A tryptophan sits on a helix of this bacterial MarR family transcriptional regulator, in a run of hydrophobic side chains flanked by arginines. The starting design, a 68-residue minibinder with three helices, is modelled against that surface.

Target: MLSKWYTTAMKSTGKPNDPLGRFALSIFWINGLLLRNGDRLTRSIGQSSARWQVLGRVGYQPQTVAQIARDMGHARQSVQRVADVLAKEGLVVYRENLANRRSPLLELTPHGADILRTIYSLNEEWTRHMMTKLNPEQLDVVADALEEIAHIMEADEQQISQHETRKEERL

Starting binder: MELSPFDQMLNSELWKEFQKILKEYYELLMSEGELEVSEDGLTKDEAFDEATRLIKAMKLEFFGVDTN

Structure prediction before any mutation:
């Protein structure tokens, strides 16, 4: 396995650049690093990146598990598990959703708000440390480019869906 | 027609392995401690390290980037 991998990797070293494929791999790598960092930052207070994402979304406004899952890009079932654990620990509560009684709203408790505040304090210290190593102007440029790419990809998805619908109607 | 490096990657065994490991990593991440290891016997840290190894291998093989 290892020698086969090494041999394959060496054979591919001269290939032309394909910036979109390299970009995709870099996004996966940074996303994983951010999630691992969130786990490290919050472990001492019994939290995690997964819990932080749910707490942060609910802290912005009460919302359903389905809404949180869509925004996080995770399966509904996985977000439901995290939400249930947070509720059992008294960090959130389920509240009646008058618009859809089958989809309760998740809301922070005072204890949940205190935990989220502590998480933000831990993150501020880490951010301050990272900014001694990163260039803020360069980071802004990268963030702007990522947002532009995301908008282009969203627009392309809409065009593909409309084109495929028109083809099916002609059959 | 000839596949682009991106499409060659998507059809590769490295990509199939990466997708499997990435799924296992996310399951461990979201499990809230109910899973100590994946179906392949990996801890969360081991799955992260394997996913990172596979990313670096694909960057080198398909795009010529060495990220030592």
């Amino acid at each position: 396995m290892l020698s086969k991998w090494y041999t394959t990797a060496m054979k591919s070293t001269g290939k032309p650049n394909d910036p979109l494929g390299r970009f995709a791999l870099s996004i996966f790598w940074i996303n994983g690093l951010l999630l691992r960092n969130g786990d490290r930052l919050t472990r001492s207070i019994g939290q995690s990146s997964a819990r932080w994402q749910v707490l942060g979304r609910v802290g912005y406004q009460p919302q359903t598990v389905a809404q949180i899952a869509r925004d996080m890009g995770h399966a509904r079932q996985s977000v439901q598990r995290v939400a249930d654990v947070l509720a059992k620990e008294g960090l959130v509560v389920y509240r009646e959703n008058l618009a859809n009684r089958r989809s309760p709203l998740l809301e922070l408790t005072p204890h949940g708000a205190d935990i989220l505040r502590t998480i933000y304090s831990l993150n501020e210290e880490w951010t301050r440390h990272m900014m001694t190593k990163l260039n803020p102007e360069q980071l802004d440029v990268v963030a702007d480019a990522l947002e532009e790419i995301a908008h282009i990809m969203e627009a392309d998805e809409q065009q593909i869906s409309q084109h495929e619908t028109r083809k099916e109607e002609r059959l | 027609m000839e596949l682009s490096p991106f499409d060659q990657m998507l059809n590769s065994e490295l990509w199939k392995e990466f997708q499997k490991i990435l799924k296992e990593y996310y399951e461990l991440l979201m499990s809230e401690g109910e899973l100590e290891v994946s179906e392949d016997g990996l801890t969360k840290d081991e799955a992260f390290d394997e996913a990172t190894r596979l990313i670096k291998a694909m960057k080198l093989e398909f795009f010529g980037v060495d990220t030592n």

Nothing here is measured in a lab: the structures are predictions, and each effect is judged from the computed interface. Every step is compared with the parent, the best design so far. Replaced residues belong to the binder, and the residues they touch belong to the target.

The first step puts glutamate in place of Gln8, which has no steady contact, and leucine in place of Phe63, which rests against the target's Asp18, Gly21, Arg22 and Leu25. Relative to the parent, this is likely very detrimental to binding. No reliable complex emerges, possibly because leucine cannot cover that patch as a flat ring does.

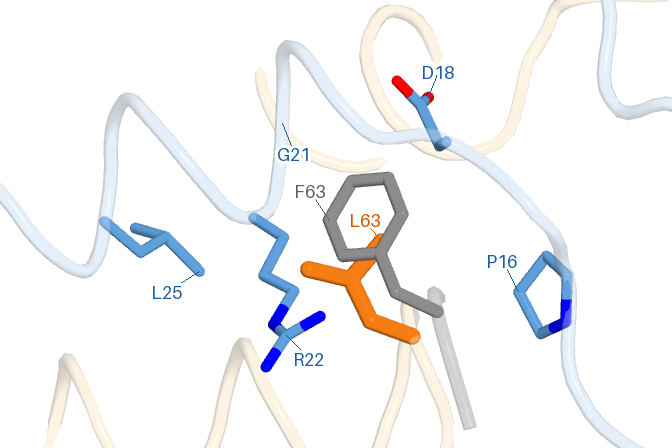
Leucine in place of Phe63 near target Asp18, Gly21, Arg22 and Leu25, with the old side chain gray, the new one orange and the target's residues blue. Only one of the repeated predictions is pictured each time, with dashes for its possible hydrogen bonds; the text counts only contacts that most of the models share.

Next come histidine in place of Phe48, which lies against Gly32, Leu33 and Arg36, and tyrosine in place of Phe63. The short version: likely better binding, and this design becomes the parent. His48 hydrogen-bonds to Arg36 and the Gly32 backbone, while Tyr63 lies on Pro16, Gly21 and Arg22. Rings with polar groups may suit these partly charged surfaces, though either replacement could be responsible.

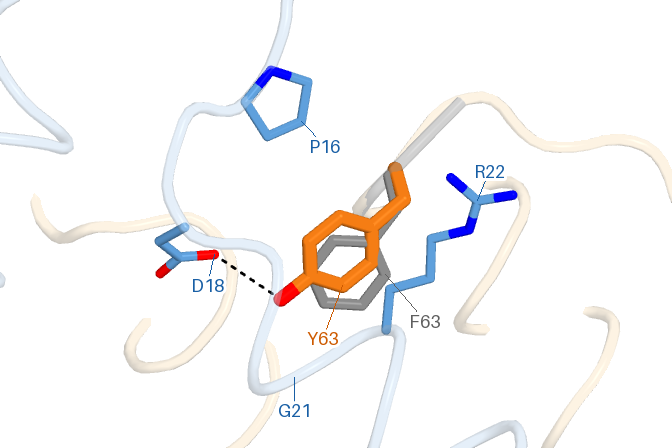
Tyrosine in place of Phe63, overlaid near target Pro16, Gly21 and Arg22.

Lysine goes in place of both Leu29, which touches Leu35, and Tyr63, the ring on Gly21 and Arg22. As a result, predicted affinity drops sharply, and the binder has no dependable placement. Positive charges beside a leucine and an arginine are both plausible causes.

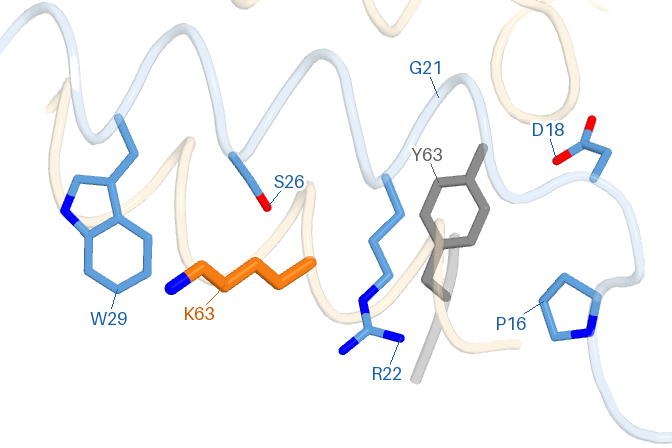
Lysine in place of Tyr63, overlaid on the parent's pose near target Pro16, Gly21 and Arg22.

Serine in place of Glu2, which grazes the target's Tyr6, comes with alanine in place of Tyr26, which hydrogen-bonds to Asn31 and leans on His74. The pair is likely detrimental to binding. Ser2 makes no lasting contact and Ala26 hardly reaches His74. Losing the tyrosine's bond and bulk probably outweighs a new salt bridge from the binder's Asp45 to Arg36.

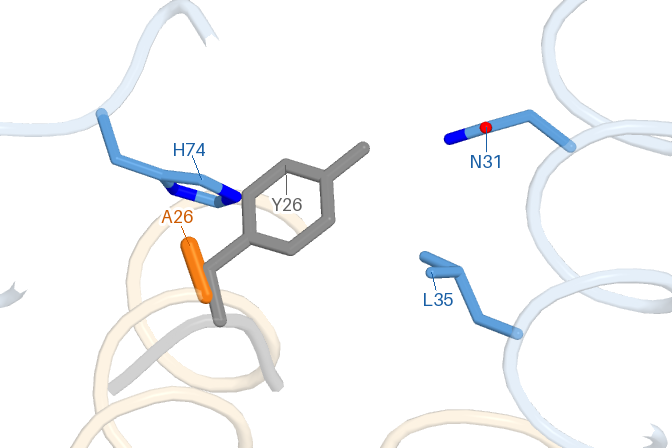
Alanine in place of Tyr26, with target Asn31, Leu35 and His74.

Asparagine goes in place of Leu29, beside Leu35, and glycine in place of Glu32, which forms a salt bridge with Arg51 and touches Val82 and Val85. In short, binding is likely unchanged, and the parent stays. Asn29 only brushes its neighbours, and Gly32 bonds to Arg51 through its backbone, which may make up for the lost bridge.

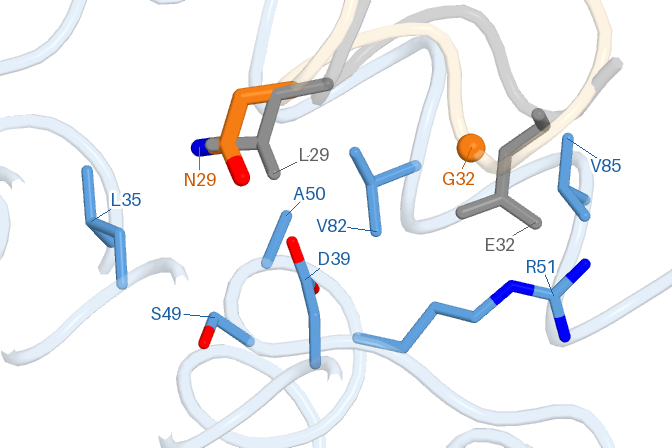
Glycine in place of Glu32 and asparagine in place of Leu29, with target Leu35, Arg51, Val82 and Val85.

The following step has glutamate in place of Asp49, a salt-bridge partner of Arg36, and tyrosine in place of Ile55, which nestles against Leu25, Phe28 and Trp29. Expected affinity falls steeply, and no convincing pose is found. Glutamate keeps the charge, so the likelier cause is a ring too large for the isoleucine's space.

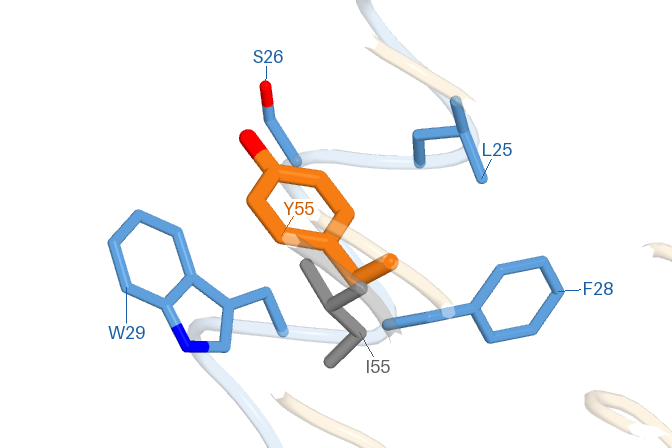
Tyrosine in place of Ile55, with target Leu25, Phe28 and Trp29.

Serine goes in place of His48, bonded to Gly32 and Arg36, and phenylalanine in place of Val65, a loop residue on Arg22. Against the parent, this is likely to harm binding greatly. The model cannot place the binder with confidence. Serine may be too short to stand in for histidine, or phenylalanine may crowd the loop.

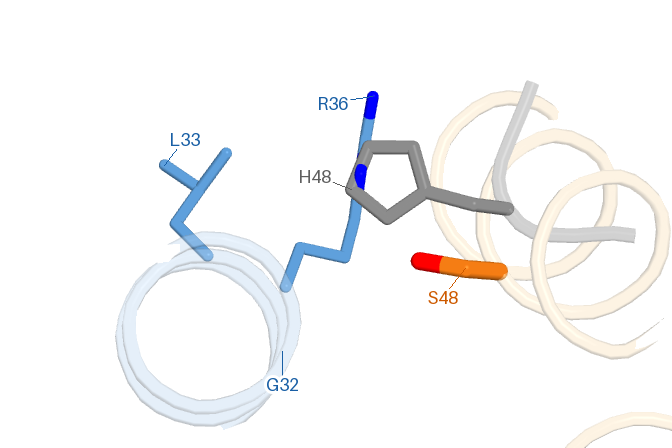
Serine in place of His48, with target Gly32, Leu33 and Arg36.

Glutamine in place of Glu32, the partner of Arg51, is paired with histidine in place of Tyr63, on Gly21 and Arg22. The short version: likely much worse binding, with no trustworthy pose. Position 32 has already lost its charge without evident cost, so suspicion falls on the smaller, more polar ring at 63.

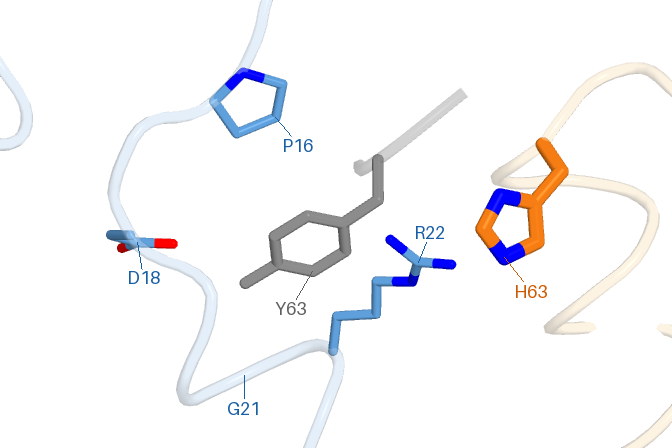
Histidine in place of Tyr63, overlaid on the parent's pose near target Pro16, Gly21 and Arg22.

Phenylalanine goes in place of Leu29, against Leu35, and leucine in place of Lys59, which touches Leu25 and bonds to Ser26 but sits near the like charge of Arg22. Predicted affinity increases, and both are carried forward. Phe29 spreads over Leu35, Ser49 and Ala50, and Leu59 fits against Arg22, Leu25 and Trp29. Wider nonpolar contact and relief of charge repulsion may both contribute.

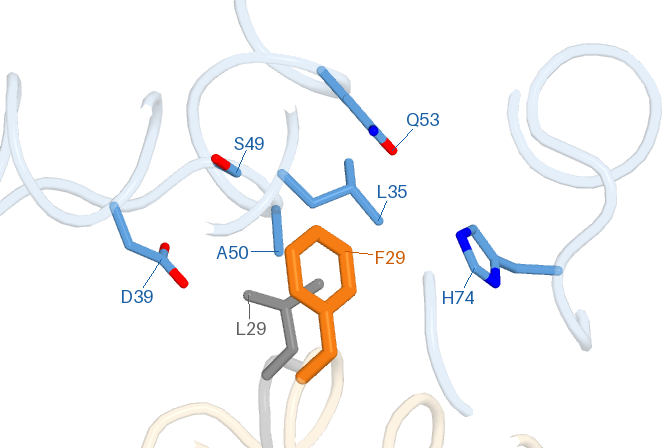
Phenylalanine in place of Leu29, with target Leu35, Ser49 and Ala50.

Then come serine in place of Asp45, which skims Arg36, and aspartate in place of Tyr63, now lying on Gly21, Arg22 and Leu25. The pair is likely highly detrimental to binding. Ser45 gains a backbone hydrogen bond to Arg36. Asp63 bonds to the Asp18 backbone but brings two negative charges together, and that, with the missing ring, probably explains the loss.

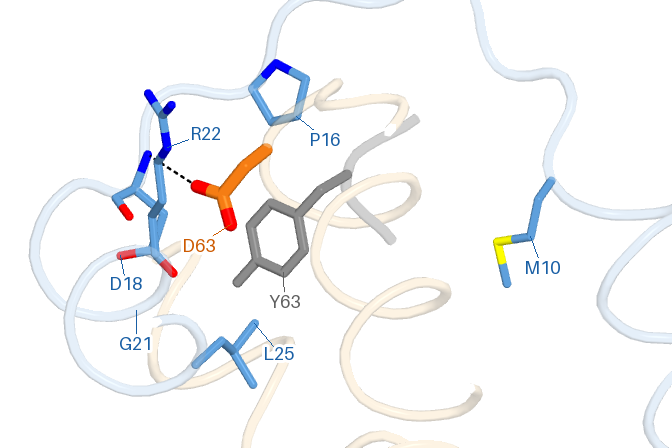
Aspartate in place of Tyr63, with target Asp18, Gly21, Arg22 and Leu25.

Histidine goes in place of Phe29, over Leu35, Ser49 and Ala50, and tryptophan in place of Ser31, at the fringe of Arg81. In brief, binding is likely worse. His29 keeps the same neighbours, while Trp31 settles on Arg81 and the binder's Glu34 loses its salt bridge there. Since polar asparagine is tolerated at 29, the lost bridge may matter more.

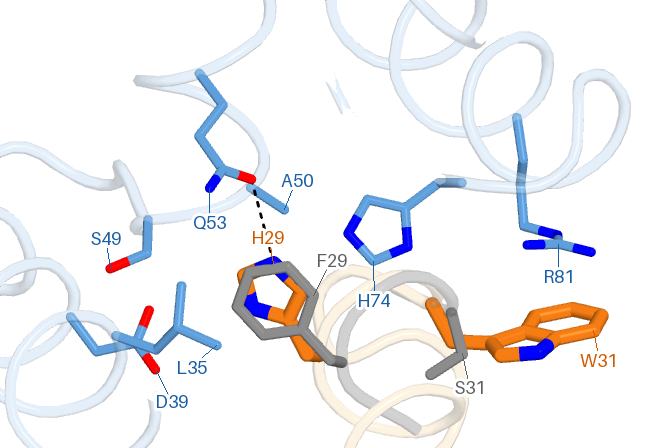
Histidine in place of Phe29 and tryptophan in place of Ser31, with target Leu35, Ser49, Ala50 and Arg81.

Asparagine in place of Phe6, which touches Leu20 and Gly21, accompanies proline in place of Leu59, against Arg22, Leu25 and Trp29. As a result, modelled affinity decreases greatly. Asn6 lies against Asp18 and bonds to it through the backbone, while Pro59 keeps only Leu25. Proline lacks the amide hydrogen a helix needs, so it probably also distorts the third helix.

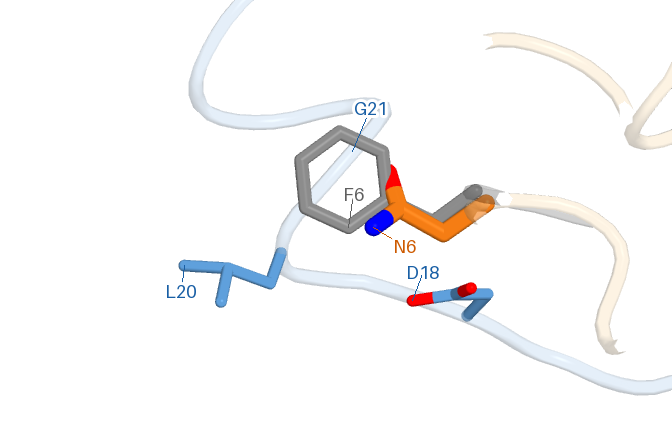
Asparagine in place of Phe6, with target Asp18, Leu20 and Gly21.

Tyrosine goes in place of Gln8, still without a steady partner, and phenylalanine in place of Ile55, amid Leu25, Phe28 and Trp29. This is likely far less favorable for binding than the parent, and no reliable pose results. Like tyrosine earlier, the ring at 55 probably overfills its space.

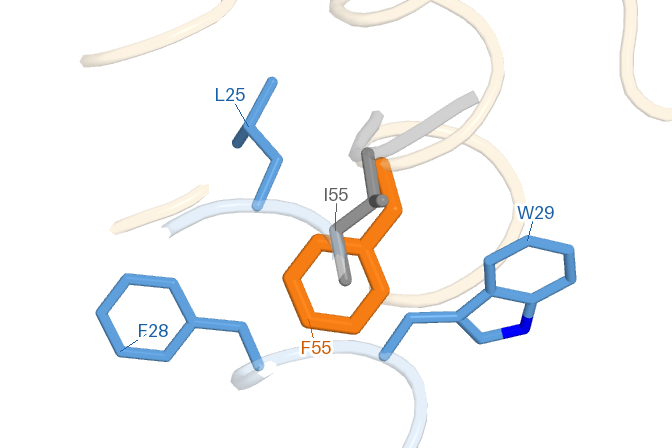
Phenylalanine in place of Ile55, with target Leu25, Phe28 and Trp29.

Lysine goes in place of Met30, which reaches among Met72, His74, Ser78 and Val79, and phenylalanine in place of Met58, on Leu25. The short version: likely far worse binding. The complex is too uncertain to read, but burying a charge in a largely nonpolar pocket would be costly, and a rigid ring at 58 may fit poorly.

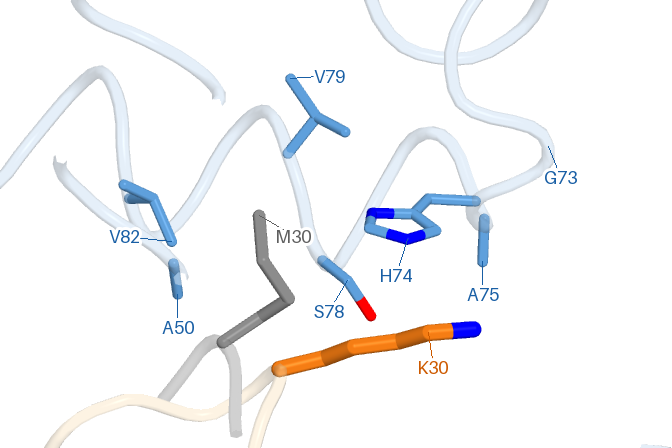
Lysine in place of Met30, with target His74, Ser78, Val79 and Val82.

Next are lysine in place of Gln8, away from steady contact, and glutamate in place of Tyr63, on Gly21, Arg22 and Leu25. Predicted affinity decreases. Neither new residue holds onto the target, and the binder's Val65 and Thr67 leave Arg22 and Trp29, suggesting that the ring at 63 helps pin down the tail.

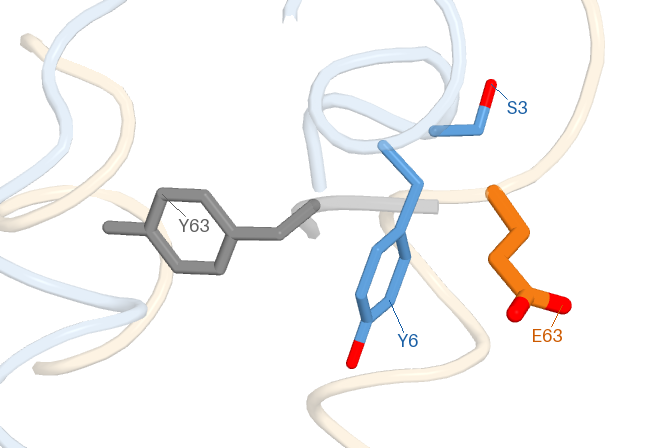
Glutamate in place of Tyr63, overlaid on the new pose with target Ser3 and Tyr6.

Asparagine goes in place of Met9, which rests on Leu25, and tyrosine in place of Lys44, salt-bridged to Asp39. The pair is likely neutral for binding and is not kept. Asn9 scarcely meets Leu25, and Tyr44 hydrogen-bonds to Asp39. Neither original side chain looks essential, although opposing effects could cancel.

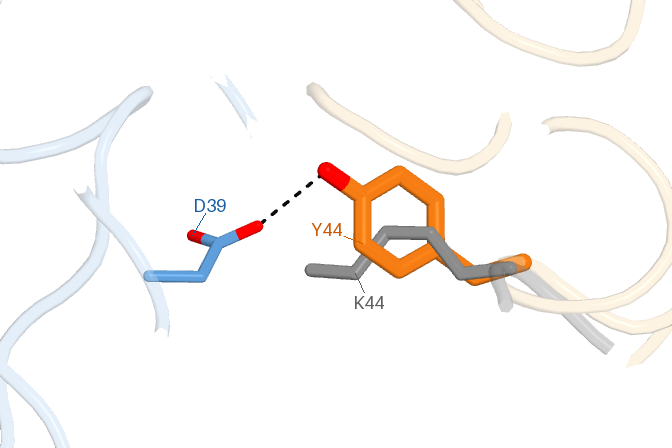
Tyrosine in place of Lys44, with target Asp39.

Aspartate goes in place of Ser4, which hydrogen-bonds to Asp18, and leucine in place of Asp45, in slight contact with Arg36. Put briefly, binding is likely worse. Leu45 stays just as peripheral, while Asp4 trades the hydrogen bond for probable repulsion from Asp18.

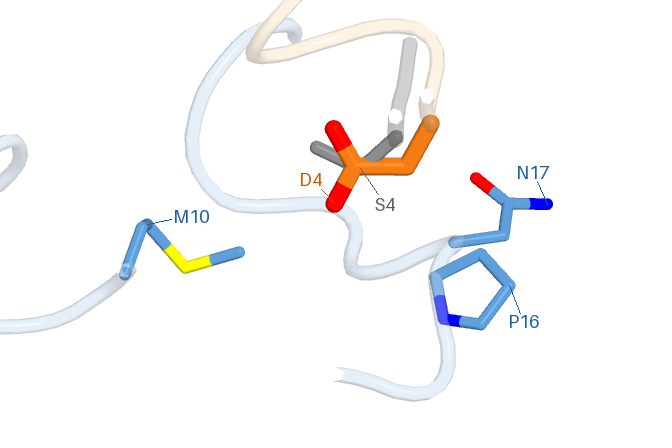
Aspartate in place of Ser4, overlaid on the new pose with target Met10, Pro16 and Asn17.

Leucine in place of Phe6, beside Leu20 and Gly21, comes with glutamine in place of Lys44, the partner of Asp39. Expected affinity increases, making this the new parent. Leu6 makes a backbone hydrogen bond to Asp18, Gln44 bonds to Asp39, and the binder's Asp45 gains a backbone bond to Arg36. These modest shifts do not clearly explain the gain.

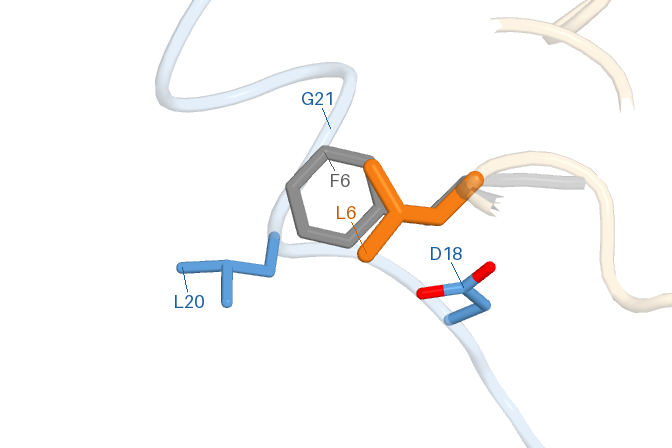
Leucine in place of Phe6, with target Asp18, Leu20 and Gly21.

Proline goes in place of Ile55, against Leu25, Phe28 and Trp29, and glutamate in place of Val65, on Arg22. Relative to the parent, this is likely very damaging to binding. Pro55 loses Leu25, Glu65 only grazes Arg22, and the binder's Ser4, Met30 and Gln44 lose hydrogen bonds. A kinked third helix could explain such widespread changes.

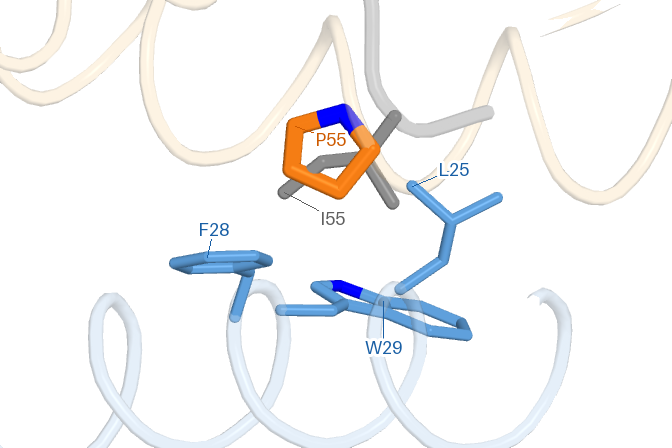
Proline in place of Ile55, with target Leu25, Phe28 and Trp29.

The best design overall carries Leu6, Phe29, Gln44, His48, Leu59 and Tyr63. It has a confidently modelled interface and is predicted to bind far better than the start.

Final binder: MELSPLDQMLNSELWKEFQKILKEYYELFMSEGELEVSEDGLTQDEAHDEATRLIKAMLLEFYGVDTN

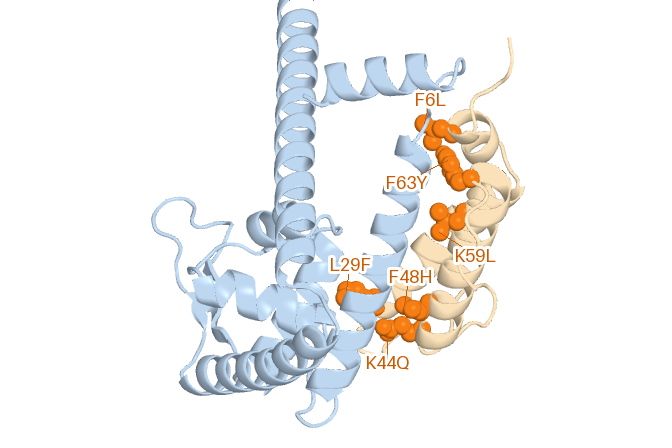
The whole final complex, with the target pale blue, the binder pale orange and the side chains that differ from the start as orange spheres.

Because replacements come in pairs, preferences at single positions are inferences. The predictions favor a nonpolar face on the binder's third helix against the target's Leu25, Phe28 and Trp29, with compact isoleucine at 55, methionine at 58 and leucine at 59. They favor tyrosine or phenylalanine at 63, over the target's Gly21 and Arg22. On the second helix they favor Tyr26 bonding to the target's Asn31, Phe29 covering its Leu35, and Met30 filling the pocket by its Met72 and Val79.

Around that core, the predictions favor polar partners: binder Ser4 for target Asp18, His48 and Asp49 for Arg36, and Glu34 for Arg81. A neutral hydrogen bond from 44 appears enough for the target's Asp39. The things to avoid are rings at 55, proline within the third helix, charged or smaller side chains at 63, a charge at 30, and acidic residues beside the target's Asp18.